# Designing a minibinder against acyl-CoA thioesterase

The target was a bacterial acyl-CoA thioesterase.

Target sequence: MVRHAIQVRVRYVDTDQMGVAHHARYFEWFEMGRTELIRSLGLPYKRLEESGYHLPVVEASAQYRSPARYDDLLTVEAAVDGKVGARLRISYAVRRGEELLATGYTVHAFLDRQGRPVRPPKAFLEVLWSKEGREPGHEVEVSETRGGGGRRRE

Starting binder sequence: GPEGEDEEIRIKLRLAFNLFESLNILIRIYEKNKGKYSEEEREEVIEIFEDMYRFAERLFREAIEELRRRQ

Folding the sequences together gives this model.
Amino acid sequence: MVRHAIQVRVRYVDTDQMGVAHHARYFEWFEMGRTELIRSLGLPYKRLEESGYHLPVVEASAQYRSPARYDDLLTVEAAVDGKVGARLRISYAVRRGEELLATGYTVHAFLDRQGRPVRPPKAFLEVLWSKEGREPGHEVEVSETRGGGGRRRE
Amino acid sequence: GPEGEDEEIRIKLRLAFNLFESLNILIRIYEKNKGKYSEEEREEVIEIFEDMYRFAERLFREAIEELRRRQ
């Protein structure tokens, strides 16, 4: 299963007055993990966009088990759910050390430059197949998160 | 937390509005190009738009319901 992990530090702006991260911040952390997963496949989001593809999110969900707190160092793992078809499903896990704090998923459609519904590009599928079976999380360089209030892309 | 809106509600509303904006952009691209699609392709794109709308609407409704609970 193709997967990739990043680290995210919970910032003060991510939390309420009790130091507990807002649940909605998890979707932003999912986006960050997904972006780095796609980058690790050699297909940075910008290059996909320059080729004219759109990947709208058509479904998302999260299940919260335990709170993330200010200054926690989280591991955010994103994994391609191995379905073949018009939709791409990505699953997420958020951990603090070994503790699972949350899980979730997003589902994406593929549209080409003219807005036509397409299957994932062949080059994208070939990269996925070449990386199948890799260990989760060990190939991501730690990336700094953007500050709160940045533009949202998906 | 304090009465009134909190950050959770605001973030959900922002996500919903970004999805509506994306949907608007994609609908305009579709309308410009739909004459080049098969009937099946047009139906599939509309289903994608419906799924995007349903997701954005759900986020918006959840935020409004939370706001209502807090009054």
């Amino acid at each position: 299963m193709v997967r990739h992990a990043i680290q995210v530090r919970v910032r003060y702006v991510d939390t309420d007055q009790m130091g507990v991260a807002h649940h909605a911040r998890y979707f932003e952390w999912f986006e960050m993990g997904r972006t780095e997963l796609i980058r690790s496949l050699g297909l940075p989001y910008k290059r996909l966009e320059e080729s004219g593809y759109h990947l709208p999110v058509v479904e998302a969900s999260a299940q919260y088990r335990s709170p993330a707190r200010y200054d926690d160092l989280l591991t955010v793992e994103a994994a391609v759910d191995g379905k073949v078809g018009a939709r791409l499903r990505i699953s997420y896990a958020v951990r603090r050390g070994e503790e699972l704090l949350a899980t979730g998923y997003t589902v994406h459609a593929f549209l080409d430059r003219q807005g036509r519904p397409v299957r994932p590009p062949k080059a994208f599928l070939e990269v996925l197949w070449s990386k199948e079976g890799r260990e989760p999380g060990h190939e991501v360089e730690v990336s700094e998160t953007r500050g709160g209030g940045g533009r949202r892309r998906e | 937390g304090p009465e009134g809106e909190d950050e959770e509600i605001r973030i959900k509303l922002r996500l919903a509005f970004n999805l509506f904006e994306s949907l608007n952009i994609l609908i305009r691209i579709y309308e410009k190009n739909k004459g080049k699609y098969s009937e099946e392709e047009r139906e599939e794109v509309i289903e994608i738009f419906e799924d995007m709308y349903r997701f954005a609407e759900r986020l918006f409704r959840e935020a409004i319901e939370e706001l209502r609970r807090r009054q």

All structures were computed, as was every judgment of stronger, weaker or unchanged binding; nothing was measured.

## The binder's connecting loop and its two helices

The binder swaps N18D+N33S+Y37D+D51E left a weaker predicted binder, so the starting sequence remained the working design. Y37 had rested on target G115 and R116 and hydrogen-bonded to the backbone of target Q114 and R116, whereas D37 made only a salt bridge to R116. Binder K36 and E41 both lost hold of that arginine, perhaps because the new aspartate competed for it. S33 added hydrogen bonds to the same target loop, E51 kept the old contacts, and position 18 stayed off the target. No single swap could be blamed.

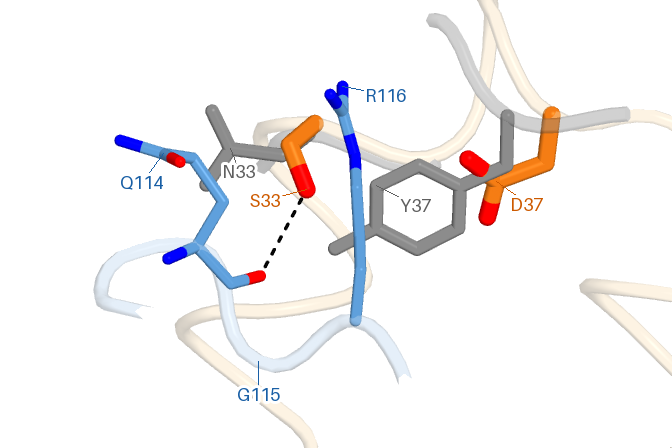
Y37D and N33S beside target Q114, G115 and R116, with old side chains in gray, new ones in orange and target residues in blue. The close-ups each come from a single predicted structure, whose polar contacts are dashed; the description keeps to bonds found in a majority of the models.

For predicted binding, I11V was neutral and was not kept. The isoleucine, in helix 1, had touched target H22, A24 and R25, while the shorter valine met target H23, A24 and F27. Binder E7 lost its salt bridge to target R25, but the patch seemed to accept either branched hydrophobic residue.

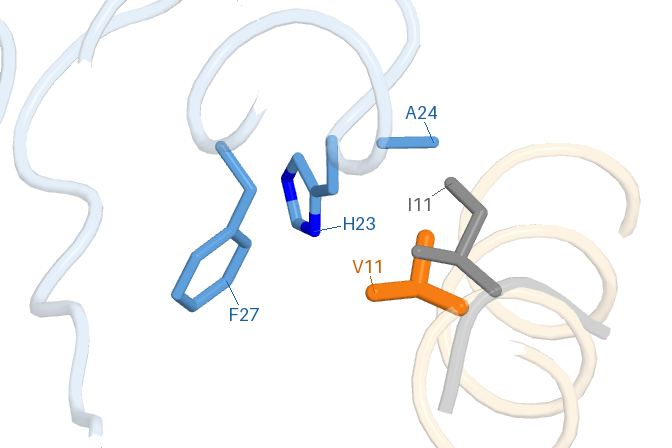
I11V near target H23, A24 and F27, with the old binder laid onto the new pose.

Against the working design, Y37F was predicted to give a better binder, and it was carried forward. Removing the hydroxyl from this loop residue ended its hydrogen bonds to the backbone of target Q114 and R116, while the ring stayed against target G115 and R116. The ring was probably the useful part, since a hydroxyl must shed water to enter an interface and its bonds do not always repay that cost.

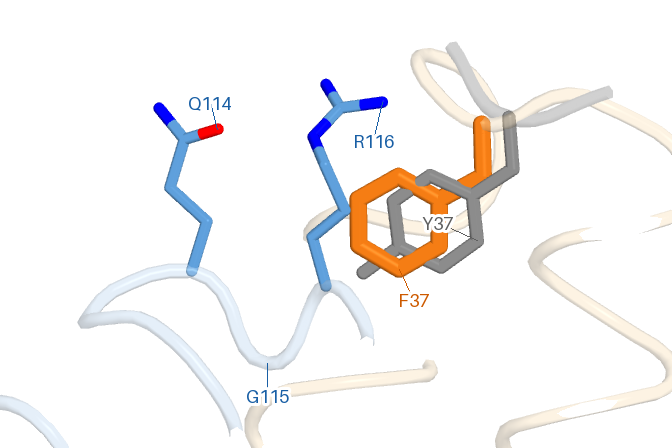
Y37F beside target Q114, G115 and R116.

The F55N variant seemed, by prediction, to bind about as strongly as the working design and was set aside. On helix 2, F55 had lain against target V57 and A60. N55 instead touched target V58 and E59 and hydrogen-bonded to the A60 backbone, so a polar contact with this strand may have made up for the lost ring.

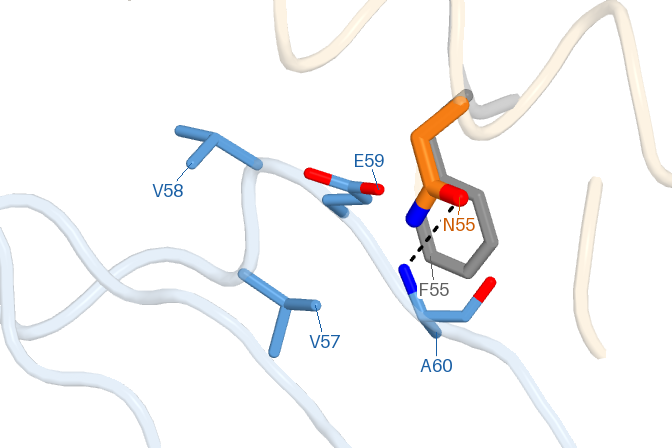
F55N alongside target V57, V58, E59 and A60.

Predicted affinity for E8Q+K12I+S22V+F55S was severely compromised, and the variant was dropped. Binder Q8 still touched target H22 and bonded to the H23 backbone, but lost the glutamate's packing on H23 and A24 and its bond to the A24 backbone. S55 traded hydrophobic contact for a bond to the backbone of target V58, and binder R58 lost its bond to target A60. Position 12 still only grazed the target and position 22 made no lasting contact, which made positions 8 and 55 the likelier causes.

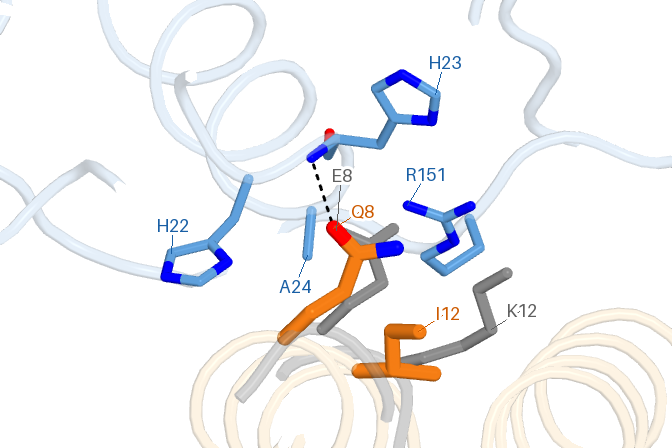
E8Q and K12I with target H22, H23, A24 and R151.

With L26I+N33D+F37M+E44R, the binder was expected to bind far worse, and none of the swaps was kept. The variant could not be placed reliably on the target, so its contacts were unknown. Previously, L26 had sat against target H54, P56 and L111, N33 and F37 had held the target's Q114 to R116 stretch, and E44 had paired with target R119. Changing shape and charge at so many sites together may have spoiled the fit.

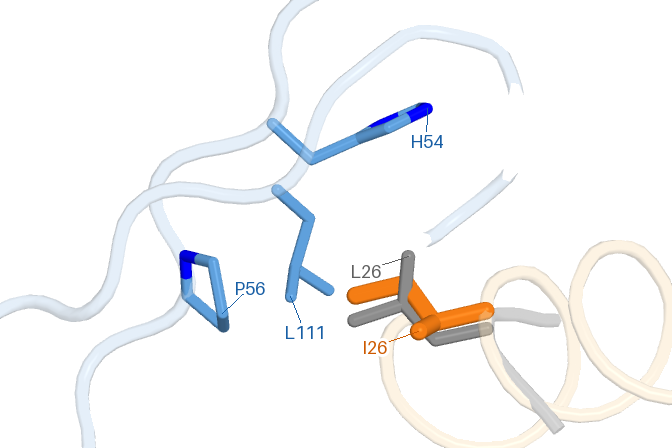
L26I with target H54, P56 and L111.

## Helix 2 along the target's strand and loop

F55K left a weaker predicted binder and was rejected. The lysine touched target V57 and A60 just as the phenylalanine had. Elsewhere, binder L15 lost target F27, and binder E8 stopped packing against target H23 and A24 while gaining a hydrogen bond to H22. Because asparagine had been tolerated here, the lysine's charge or length was a more plausible problem than the missing ring.

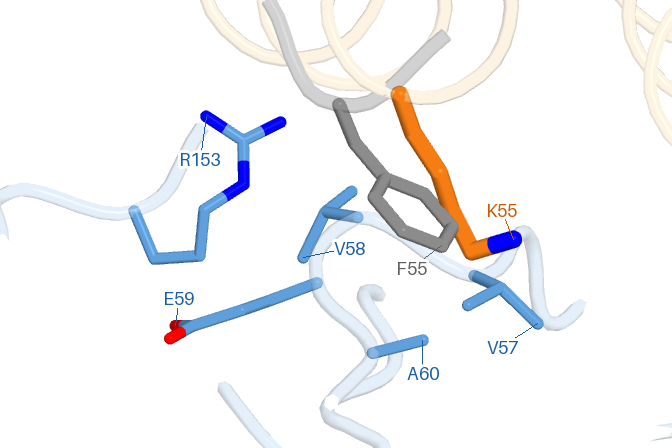
F55K with target V57, V58, E59, A60 and R153.

As far as modelled binding went, E41G was detrimental, so the glutamate stayed. It had lain against target R116 and P117 and formed a salt bridge with the arginine, whereas glycine merely brushed P117. Binder N33 also lost its bond to the target Q114 backbone, and binder L15 left target F27. Both the missing side chain and glycine's tendency to loosen a helix could have contributed.

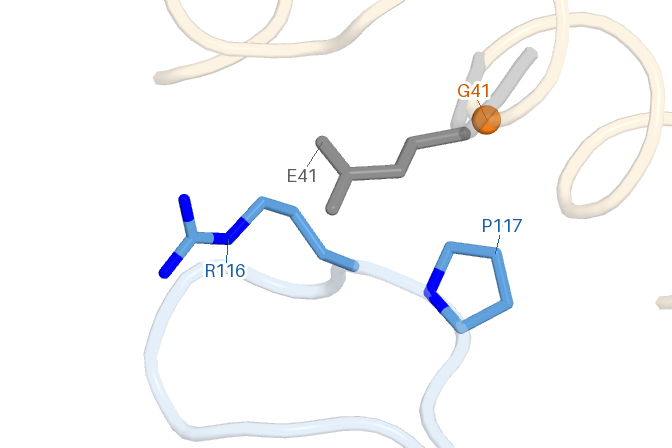
E41G beside target R116 and P117.

## Helix 1 and its neighbours on the binding face

Compared with the working design, E3G+E7Q+I29L+E44D was predicted to leave binding unchanged, and it was not adopted. G3 gave up a hydrogen bond to target Q17, while Q7 and D44 gave up salt bridges to target R25 and R119, respectively. L29 reached target H54 and G115 in addition to Q114. Either those polar contacts were worth little, or the leucine's broader contact offset their loss.

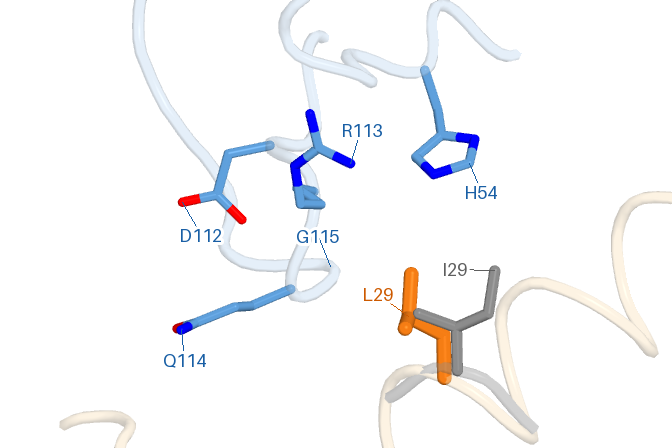
I29L among target H54, D112, R113, Q114 and G115.

The E3H+I11Y+F37S+E44F variant appeared in the predictions to bind far less strongly and was discarded. No dependable bound structure emerged to explain why. The tyrosine may have been too bulky for the place I11 had occupied against target H22, A24 and R25, and the serine removed the ring that had covered target G115 and R116. The swaps also removed the glutamates that had paired with target Q17 and R119.

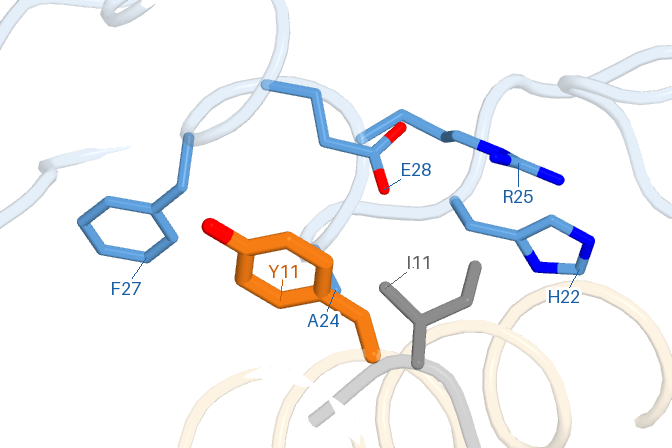
I11Y near target H22, A24, R25, F27 and E28, with the variant laid onto the earlier design's pose.

Predicted affinity for K12Y was improved, and the swap joined the working design. The lysine had scarcely reached target A24, but the tyrosine settled against it, plausibly covering the small hydrophobic side chain better than a flexible, charged residue could. Binder E8 gained a hydrogen bond to target H22 while losing some contact with H23 and A24, and binder L15 lost target F27.

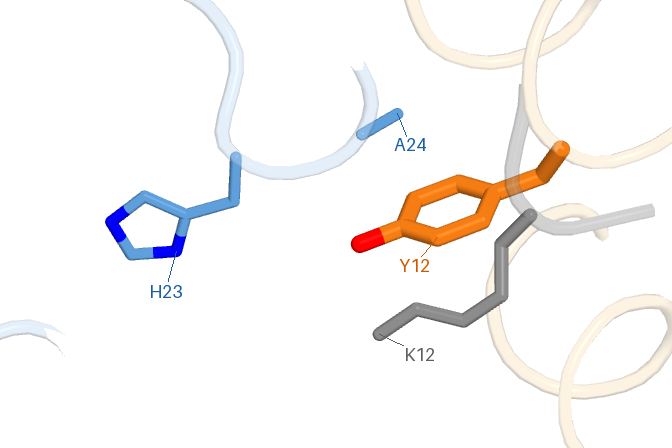
K12Y beside target H23 and A24.

With S22E+I29L+F55N+L59F, the binder was expected to bind better, and all four swaps were carried forward. Positions that had lacked lasting contact now took part, with E22 against target P56 and F59 against target F27 and A60. L29 spread across target H54, Q114 and G115, N55 shifted to target V58 and E59, and binder L15 regained target F27. F55N had been neutral alone and I29L had belonged to a neutral variant, so the new packing at 22 and 59 was the likelier source of the gain, although neither swap was isolated.

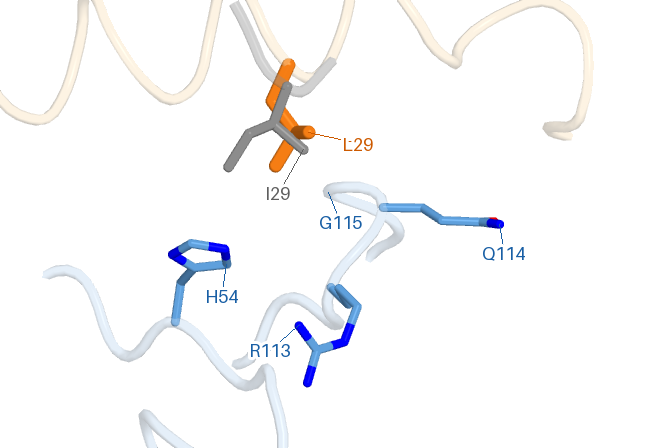
I29L with target H54, R113, Q114 and G115.

## The binder's N-terminal end

G4D left an equally good predicted binder and was not retained. The glycine's backbone had hydrogen-bonded to target H22, whereas the aspartate found no consistent partner. That bond at the start of helix 1 therefore seemed dispensable.

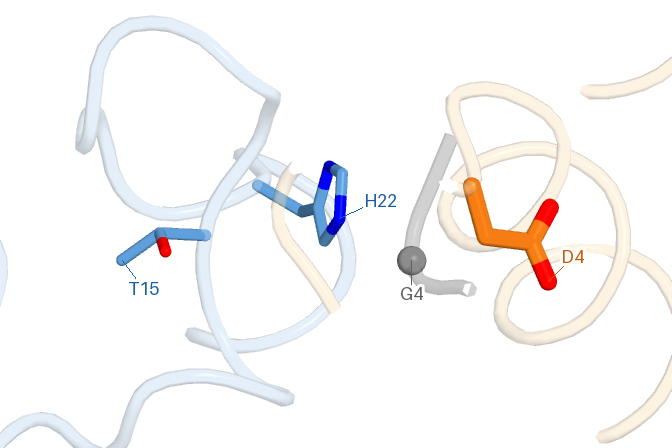
G4D near target T15 and H22.

For predicted binding, P2V+E7Q+E8F+F59L was highly detrimental, and the working design stood. F8 lay against target D14, T15 and H22 but could not replace the glutamate's hydrogen bonds to H22 and the H23 backbone. Q7 lost the salt bridge to target R25, L59 no longer reached target F27 or A60, and position 2 stayed out of contact. New contacts from binder Y12 and E66 to target H22 did not compensate. E7Q had appeared in a neutral variant, so suspicion fell mainly on positions 8 and 59.

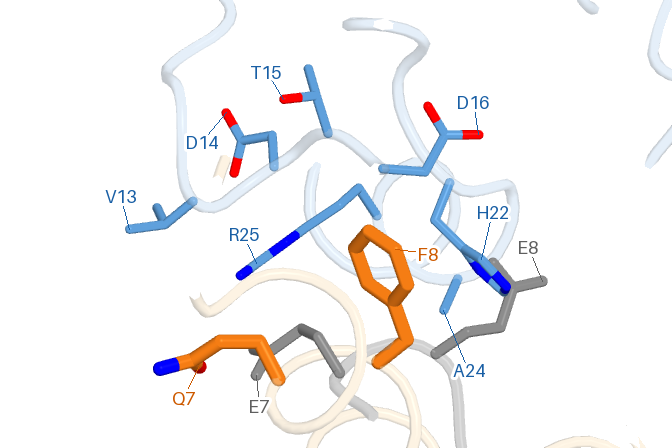
E8F and E7Q with target V13, D14, T15, D16, H22, A24 and R25.

Against the working design, G1S was predicted to make no difference and was passed over. The glycine had formed a backbone-to-backbone hydrogen bond with the target's Y12. The serine leaned on that tyrosine and bonded through its backbone to target D16 instead, apparently an even exchange.

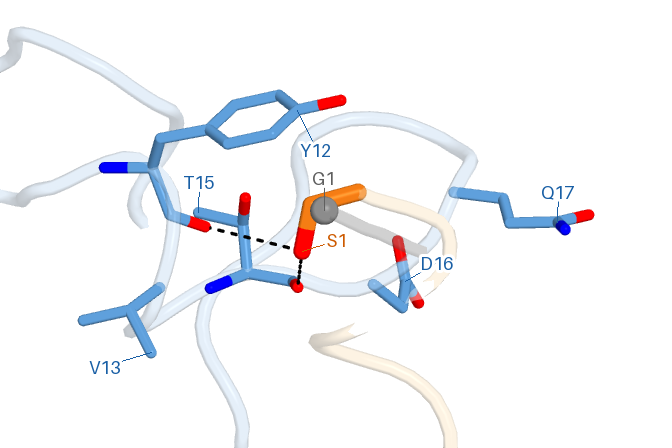
G1S with target Y12, V13, T15, D16 and Q17.

## Along the helices and at the chain's tip

The E7P+L29Y+E41Y+R58Q variant seemed, as modelled, to bind far less strongly and was dropped. P7 lost the salt bridge to target R25, and Y29 kept target H54 but lost Q114 and G115. Y41 still touched target R116 without pairing with its charge, and binder K36 lost its bond to that arginine. Q58 only skimmed target A60. The loss at 41 echoed E41G, though a proline within helix 1 or the other swaps could also have mattered.

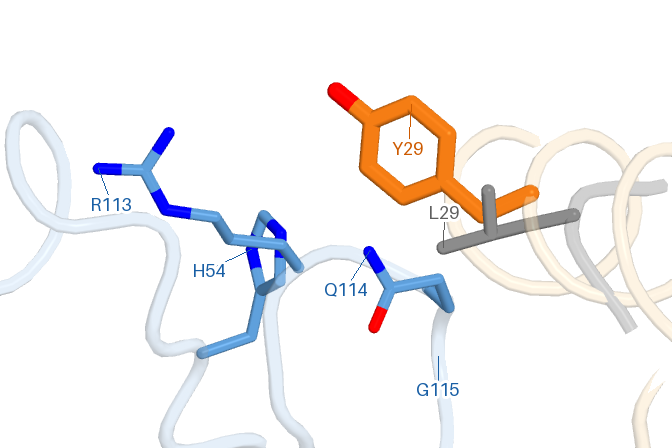
L29Y beside target H54, R113, Q114 and G115.

Predicted affinity for E44P was unaltered, and the swap was not taken up. Both residues rested on target P117, and in this working design E44 no longer had a salt bridge to lose. Proline often disrupts helices, but may have been tolerated because it sat early in helix 2.

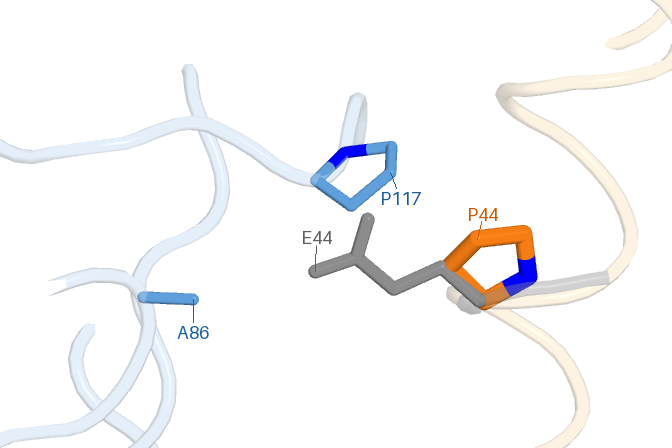
E44P near target A86 and P117.

With R58K, the binder was expected to bind equally well, and the arginine was retained. Each side chain hydrogen-bonded to the backbone of target A60, suggesting that either long, positively charged donor could serve this strand.

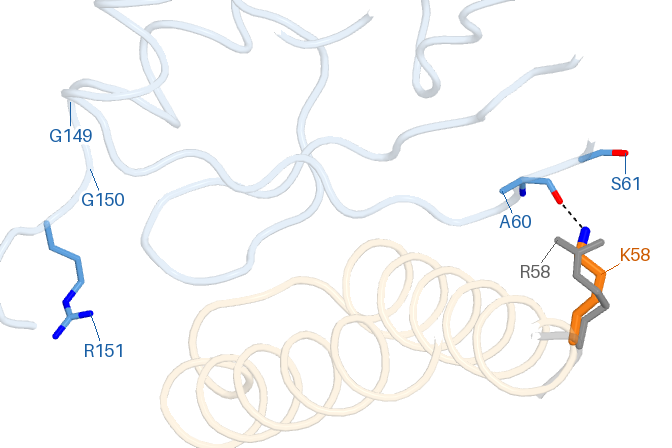
R58K with target A60, S61, G149, G150 and R151.

G1V left a binder of about the same predicted strength and was not kept. The valine lost the glycine's backbone bond to target Y12 and made no stable contact in its place. Together with G1S, this suggested that the chain's tip contributed little.

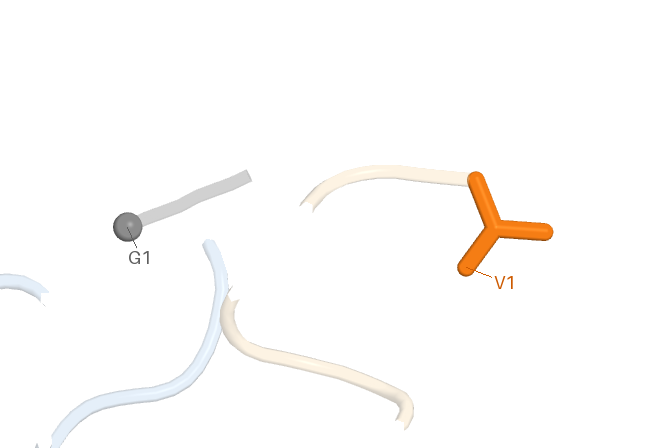
G1V with the old binder laid onto the new pose and no target residue close enough to be drawn.

## The whole interface

The best design carried K12Y+S22E+I29L+Y37F+F55N+L59F. It was predicted to bind far better than the starting binder, and its interface was modelled with confidence.

Final binder sequence: GPEGEDEEIRIYLRLAFNLFEELNILIRLYEKNKGKFSEEEREEVIEIFEDMYRNAERFFREAIEELRRRQ

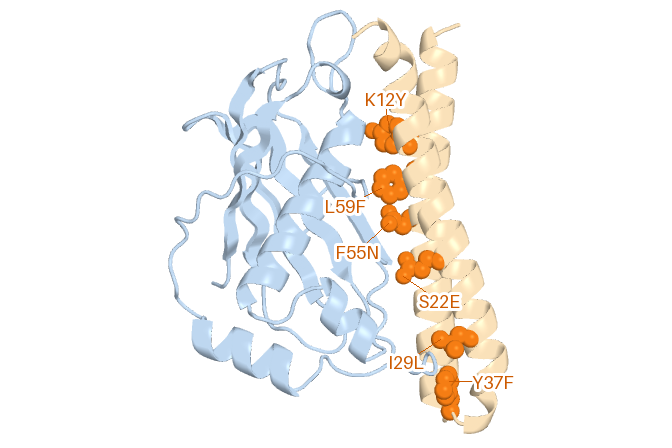
The final complex, with the target in pale blue, the binder in pale orange and side chains that differ from the start as orange spheres.

At the target's H22 to E28 patch, the predictions favored a hydrogen-bonding glutamate at binder position 8, isoleucine or valine at 11, and tyrosine over lysine at 12. In the middle, they favored a largely hydrophobic face, with binder L26, L29 and M52 around target H54 and P56, and binder L15 and F59 on target F27. Binder E22 also met target P56, though the evidence for 22, 29 and 59 came only from combined swaps.

Along the target's V58 to A60 strand, binder position 55 accepted phenylalanine or asparagine, and 58 accepted arginine or lysine. At the target's Q114 to P117 loop, the predictions preferred phenylalanine to tyrosine at binder position 37, along with a glutamate at 41 to pair with target R116. Binder positions 1, 4 and 44 tolerated the single swaps tried.

The clearest things to avoid were lysine at 55 and glycine at 41. Every variant that replaced binder E8 or put a non-aromatic residue at 37 also had weaker predicted binding, although each carried other swaps as well. Overall, the predictions favored adding aromatic packing while preserving the glutamates that held target H22, H23 and R116.